The target is dUTP diphosphatase from Pseudomonadota, an enzyme that hydrolyses dUTP. The site is a patch of helices and adjoining loops, and the binder is a 112-residue nanobody.

Target sequence: MLQLQDGINNRINGDWRRAGNPWYRAIWTECSELMDHIGWKWWKRQEPDMPQVHLELVDILHFGLSELLQLHGSAVAATTYAIAAYEEYAATTPIVTDVATRLSLIEAFAAETLSNRSFDLHTFANLAVAFELGEASLFEKYVGKNVLNTFRQDHGYKDGTYQKIWGGREDNEWLSEIASSIPKCASTFSVELYRQLTEKYQEVSVGR

Starting nanobody, numbered sequentially rather than by an antibody scheme: EVQLVESGGGLVQAGGSLRLSCVASGIGYNFKHAAWYRQPPGNERDWVATIPDYGTTYADSVKGRFTVSRDNAKNTLYLQMNSLEPEDTATYYCWDKYNNIWGQGTLVTVSS

Predicted complex (target, then binder):
Amino acid sequence: MLQLQDGINNRINGDWRRAGNPWYRAIWTECSELMDHIGWKWWKRQEPDMPQVHLELVDILHFGLSELLQLHGSAVAATTYAIAAYEEYAATTPIVTDVATRLSLIEAFAAETLSNRSFDLHTFANLAVAFELGEASLFEKYVGKNVLNTFRQDHGYKDGTYQKIWGGREDNEWLSEIASSIPKCASTFSVELYRQLTEKYQEVSVGR
Amino acid sequence: EVQLVESGGGLVQAGGSLRLSCVASGIGYNFKHAAWYRQPPGNERDWVATIPDYGTTYADSVKGRFTVSRDNAKNTLYLQMNSLEPEDTATYYCWDKYNNIWGQGTLVTVSS
């Protein structure tokens, strides 16, 4: 994941002048979106929107990996740190599913992020486990989002010619369906996913 | 206001050693997340090493030769540079992530 993030960020953050970009602000403000999608209002009944929660967690991960790359100066160094820290933290992370505990974990992650002005991998791991987003699912969703973003750029997103609706369905719905059919081998998943997106886009554009 | 001042640079022969210091001044500061960068003549600043909350990380080009440490009582970050090579010639900067501030830099010249 970090090497893919480094490739994306080098288009934007390859300059030391941008090392101080305040990714931590993006992270803790996204925590308010998590709260809203779980449902925190005590005066009304709310149902969690777990698909949206998972999307927000992937966004937070994107911001967090961007920050690790700034702090550690390279994808290799950031990866070395993240593996060592995650292995220590994940071994002690409990599985929890009740709403009150999930809200408290969001708050703990937001507080740690703001207090240190940094992505906190330990409290993020607790949060991801609490929302049933294991490492494999997180990998699939993170890689899938990055592949789709690259696909959009390659097919006219900046020019306004890109079609987000493919045969009556949004491109992210096609992404989810195609990604679920591909083995999660880290070395080939992103290449195969891009290839199948290309085939589907051309198929729908021709045959509707 | 926090300020960073690097020192310890100078001219050294290849194979030699230098120890750089970065002293932080200002109210209520220590080096929680900090890094060393260097700028070779005519090039951009490159990352050298980071002290995070867990384990220190180094660029491949300096691994095994450079060591980062800190003394929180003195608000000082150190870079011990051993087995210096001409390619290590650069202005060295410390960076504090929390405040997003840089020092003025200290020049290291390694002669062949």

At the start, the binder's framework meets target Trp16 and Arg17, its CDR2 loop lies against target Leu71, His72 and Tyr81, and CDR3 reaches target Glu67, Asn116 and Arg117. Every structure and effect on binding here is computed, not measured.

## Mutant 1: D53F, K97Y

Binder Asp53 sits near the like charge of target Asp120. Binder Lys97 touches target Leu71, forms a salt bridge with Glu67 and hydrogen-bonds to the Arg117 backbone. Do D53F and K97Y bring stronger binding?

No, predicted binding weakens sharply, and the starting design stays. No reliable pose emerges, but a bulky, neutral tyrosine may fit poorly in the lysine's place.

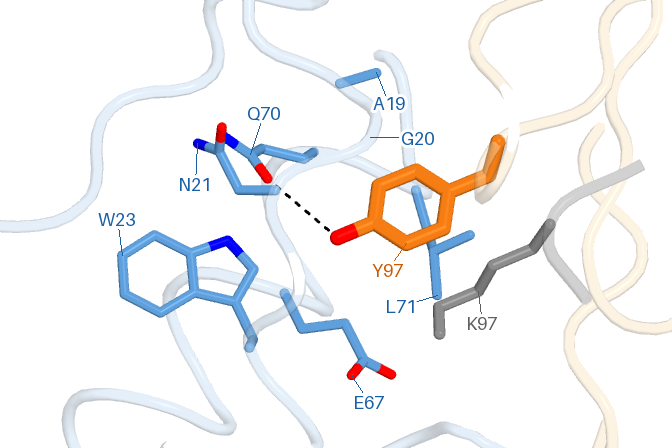
K97Y near target Glu67, Gln70 and Leu71, with the old side chain gray, the new one orange and target residues blue. The close-ups each come from a single predicted structure, whose polar contacts are dashed; the text follows the consensus of the predictions, so the two can differ.

## Mutant 2: P52F, K97Y

Binder Pro52 rests against target His72 and Tyr81. Say we engineer in P52F with K97Y, again replacing the lysine paired with target Glu67: gain, loss or no real change?

A large predicted loss, with no dependable placement of the binder. K97Y is the shared suspect, though it is never tested alone.

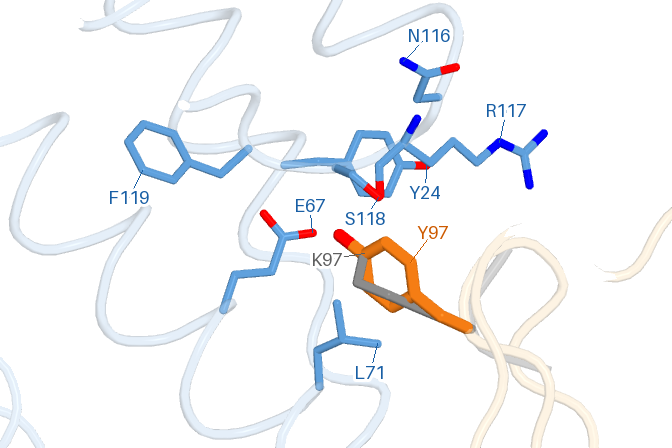
K97Y laid onto the earlier design's pose, near target Glu67, Leu71 and Arg117.

## Mutant 3: Y54H, Y98S

Binder Tyr54 touches target Tyr81 and Ala85, while binder Tyr98 lies along target Asn116 and Arg117. If we swap in Y54H and Y98S, does the binder hold on any differently?

Yes, its modelled hold loosens. Binder His54 adds a hydrogen bond to target Glu88, and binder Ser98 bonds to the target's Asn116 backbone. The lost tyrosine packing at 98, along with lost bonds from binder Lys32 and Glu44, may outweigh these gains.

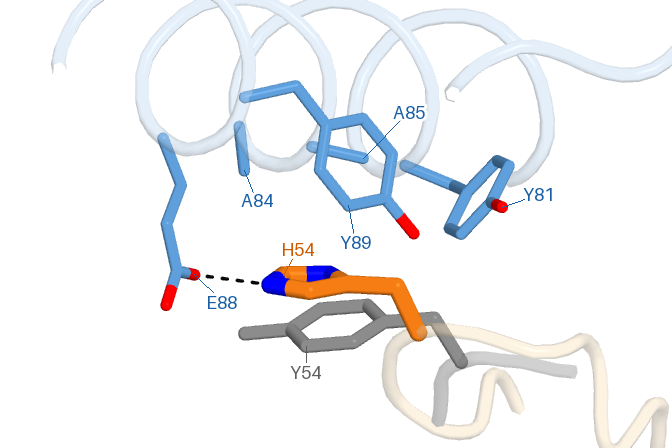
Y54H beside target Tyr81, Ala85, Glu88 and Tyr89.

## Mutant 4: K97R, N100S

In CDR3, Lys97 pairs with target Glu67, and Asn100 touches target Gly20. Does a mutant with K97R and N100S gain or lose affinity?

It loses much of its predicted affinity and has no trustworthy pose. Arginine keeps the positive charge, so charge alone seems insufficient, but either mutation could be responsible.

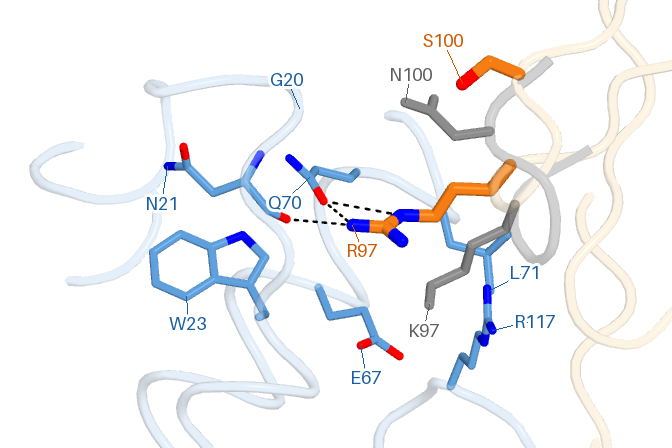
K97R and N100S near target Gly20, Glu67 and Arg117.

## Mutant 5: H33Q, N100L

His33 in CDR1 only grazes target Leu71 and Ser118, and binder Asn100 meets target Gly20. Do H33Q and N100L strengthen binding?

No, computed binding weakens. The pose is too uncertain for contacts to explain why.

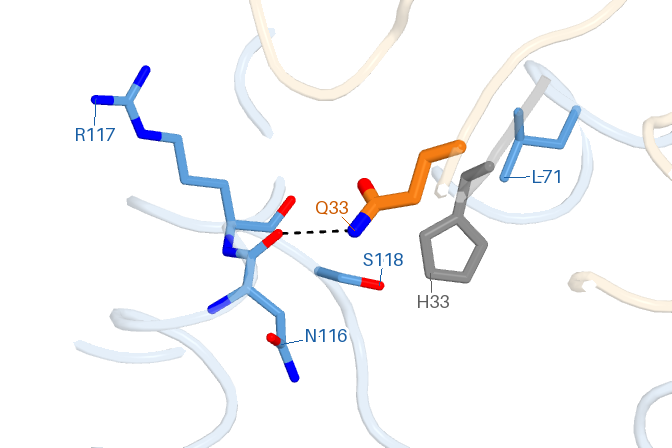
H33Q near target Leu71, Asn116 and Ser118.

## Mutant 6: N100Y

Say we make only N100Y, enlarging the binder residue that touches target Gly20. Gain, loss or no real change?

A large predicted loss, and the binder cannot be placed with confidence. The space by this target loop may suit asparagine's size and polarity, which would also fit the serine and leucine mutants.

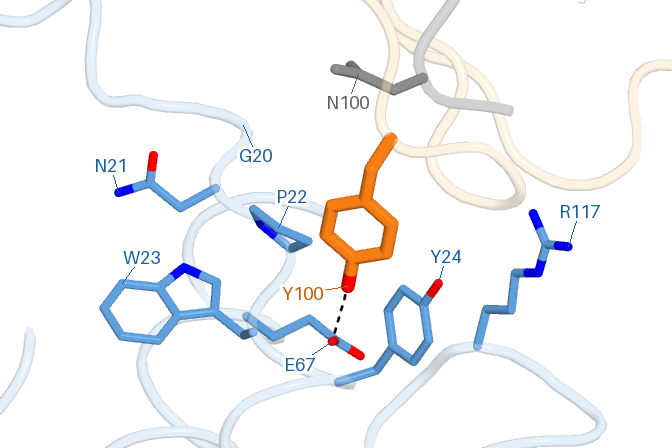
N100Y near target Gly20, Asn21, Pro22 and Trp23.

## Mutant 7: W95V, Y98D

In CDR3, Trp95 covers target Ala19 and Leu71, and Tyr98 leans on target Asn116 and Arg117. With W95V and Y98D, does the binder hold on differently?

Yes, it is predicted to hold far less well. There is no reliable pose to inspect, but removing both aromatic side chains probably costs packing.

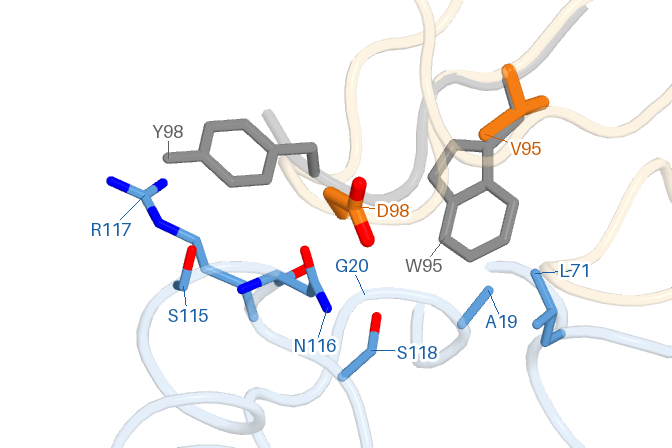
W95V and Y98D laid onto the earlier design's pose, near target Ala19, Leu71, Asn116 and Arg117.

## Mutant 8: D53L, K97H

The best design so far is still the start, with binder Asp53 near target Asp120 and binder Lys97 paired with target Glu67. Do D53L and K97H raise or lower affinity?

They raise predicted affinity, and both are carried forward. Binder His97 lacks the salt bridge but still touches target Glu67 and Leu71 and bonds to the Arg117 backbone. Binder Leu53 makes no lasting contact, so relief of charge repulsion is a plausible reason, though neither mutation is isolated.

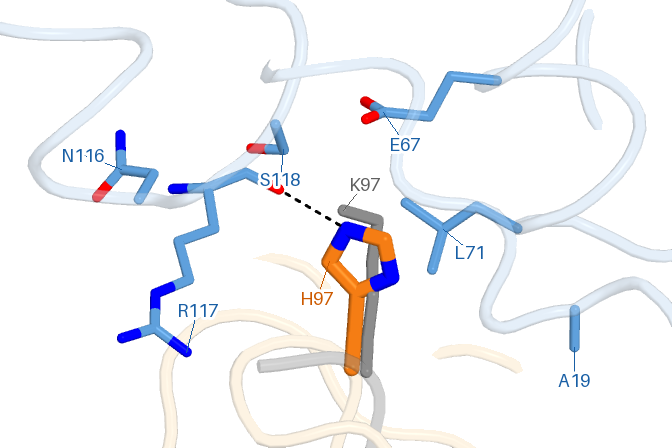
K97H among target Glu67, Leu71 and Arg117.

## Mutant 9: P52A, T57S, H97K

Binder Pro52 now touches target Tyr81, binder Thr57 hydrogen-bonds to target His72, and binder His97 rests against target Glu67 and Leu71. Say we introduce P52A, T57S and H97K: gain, loss or no real change?

A predicted gain, and all three are kept. Binder Ala52 and Ser57 preserve the contacts with target Tyr81 and His72, and Lys97 restores the salt bridge. Binder Tyr54 also gains hydrogen bonds to target Tyr81 and Asp120. The recovered charge pair and a better-seated CDR2 may both contribute.

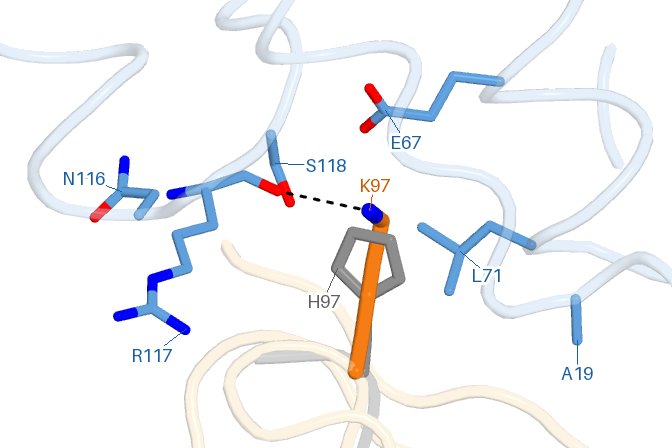
H97K among target Glu67, Leu71 and Arg117.

## Mutant 10: H33I

Binder His33 now presses on target Leu71 and Ser118. If we swap in H33I, does the hold change?

Yes, the modelled hold improves, and H33I joins the best design so far. Binder Ile33 touches only target Leu71, suggesting that a nonpolar match to this leucine matters more than reaching the serine.

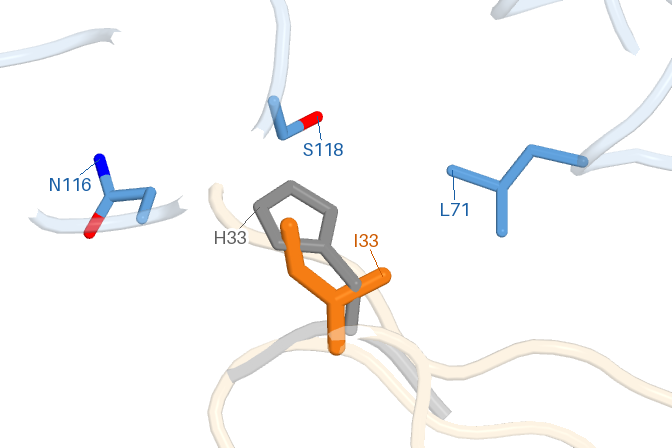
H33I near target Leu71, Asn116 and Ser118.

## Mutant 11: Y98I

Binder Tyr98 lies against target Asn116 and Arg117, and its backbone bonds to the latter. Does Y98I gain or lose affinity?

It loses predicted affinity, so tyrosine stays. Binder Ile98 keeps the backbone bond and the contact with target Asn116 but no longer packs against Arg117. Nearby, binder Lys97 gains contacts while Trp95 and Asn100 lose some. A broad ring probably covers this target loop better than a branched side chain does.

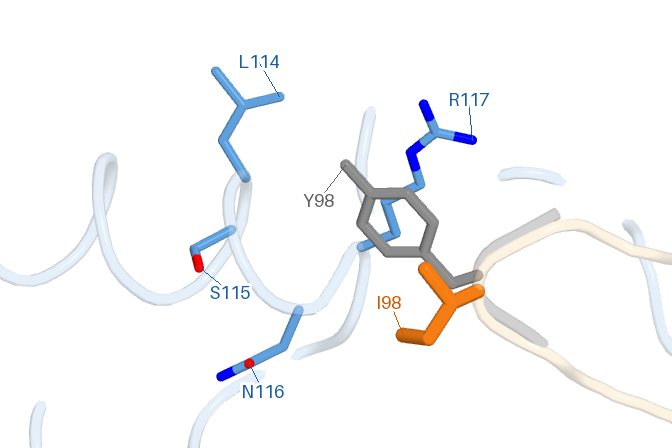
Y98I beside target Ser115, Asn116 and Arg117.

## Mutant 12: Y29P

Tyr29 in CDR1 has no consistent contact with the target. Does Y29P bring stronger binding than the best design so far?

No, predicted binding is about the same, and the mutation is not kept. Proline makes no lasting contact either, which likely explains the result.

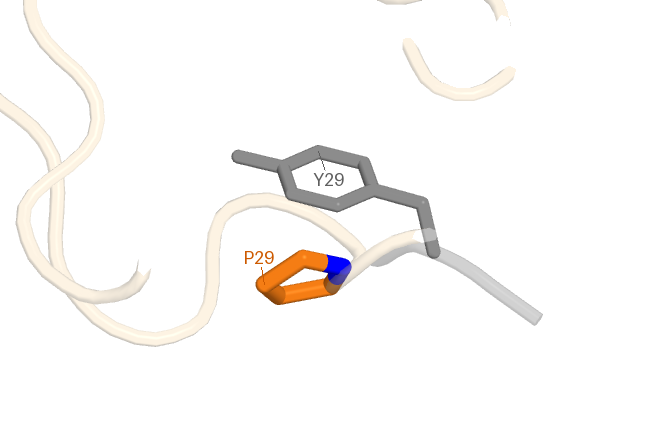
Y29P, with no target residue close enough to draw.

## Mutant 13: I33V, A52G, L53P

Binder Ile33, Ala52 and Leu53 currently touch target Leu71, Tyr81 and Asn116, respectively. Say we engineer in I33V, A52G and L53P: gain, loss or no real change?

A predicted loss. Binder Val33 still meets target Leu71, but binder Gly52 and Pro53 only brush target Tyr81. Thinner packing or altered CDR2 flexibility could be responsible.

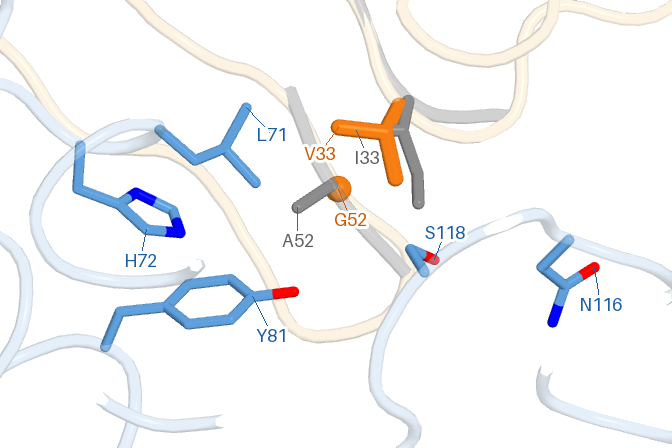
I33V and A52G near target Leu71, His72 and Tyr81.

## Mutant 14: Y54L, Y98D

Binder Tyr54 touches target Tyr81, Ala85 and His122 and hydrogen-bonds to Asp120, while binder Tyr98 covers target Asn116 and Arg117. Do Y54L and Y98D change the binder's hold?

Yes, the computed hold weakens. Binder Leu54 loses touch with target Asp120, binder Asp98 keeps only its backbone bond, and binder Lys32 loses its bond to target Asn116. Lost packing at 98 is a likely contributor, as with Y98I.

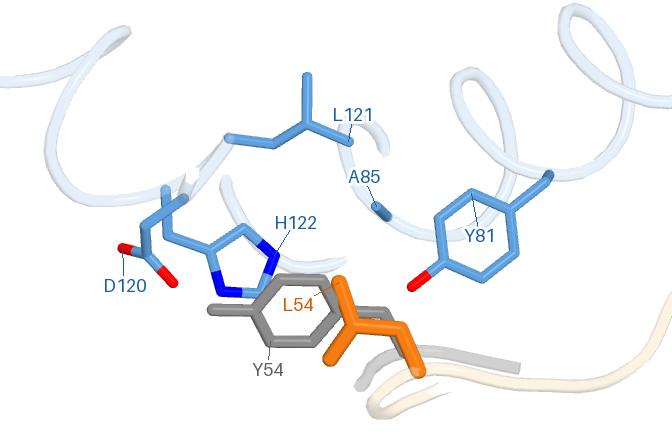
Y54L near target Tyr81, Ala85, Asp120 and His122.

## Mutant 15: L53M, Y54W

Binder Leu53 touches target Asn116, and binder Tyr54 spans target Tyr81, Ala85, Asp120 and His122. Does a mutant with L53M and Y54W gain or lose affinity?

It gains predicted affinity, and both mutations are kept. Binder Met53 has no stable contact, while binder Trp54 lies against target Leu71, His72 and Tyr81. Binder Trp47, Ser57 and Lys97 also gain contacts with target Leu71, although others, including binder Ala52 against target Tyr81, are lost. Closer packing around the leucine may explain the gain, but the two mutations are not separated.

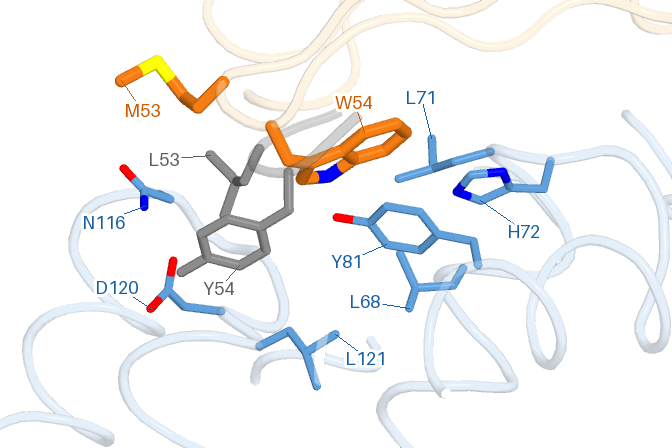
Y54W and L53M near target Leu71, His72, Tyr81 and Asn116.

## What this target wants

Mutant 15 is the best overall, with a confidently modelled interface and far better predicted binding than the start. It carries H33I, P52A, D53M, Y54W and T57S.

Final sequence: EVQLVESGGGLVQAGGSLRLSCVASGIGYNFKIAAWYRQPPGNERDWVATIAMWGTSYADSVKGRFTVSRDNAKNTLYLQMNSLEPEDTATYYCWDKYNNIWGQGTLVTVSS

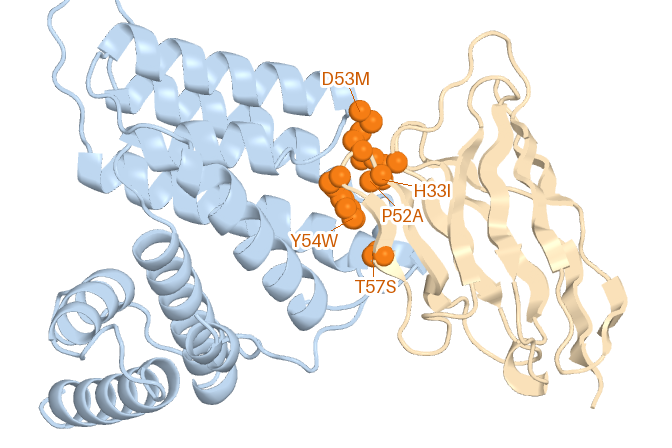
The final complex, with the target pale blue, the binder pale orange and side chains that differ from the start as orange spheres.

The predictions favor nonpolar packing around target Leu71, with isoleucine at binder position 33 and, alongside Met53, tryptophan at 54. Small hydroxyl-bearing residues at binder positions 50 and 57 bond to that leucine's backbone. In the unmutated framework, Tyr37, Arg45 and Trp102 surround target Trp16, and Glu44 pairs with target Arg17.

In CDR3, they favor tyrosine at 98 against target Asn116 and Arg117, asparagine at 100, and lysine at 97 facing target Glu67, where histidine is also tolerated.

The clearest things to avoid are losing the ring at binder position 98 and adding one at 100. On weaker evidence from combined mutations, the predictions also disfavor an acid at 53, tyrosine or arginine at 97, and shrinking Trp95.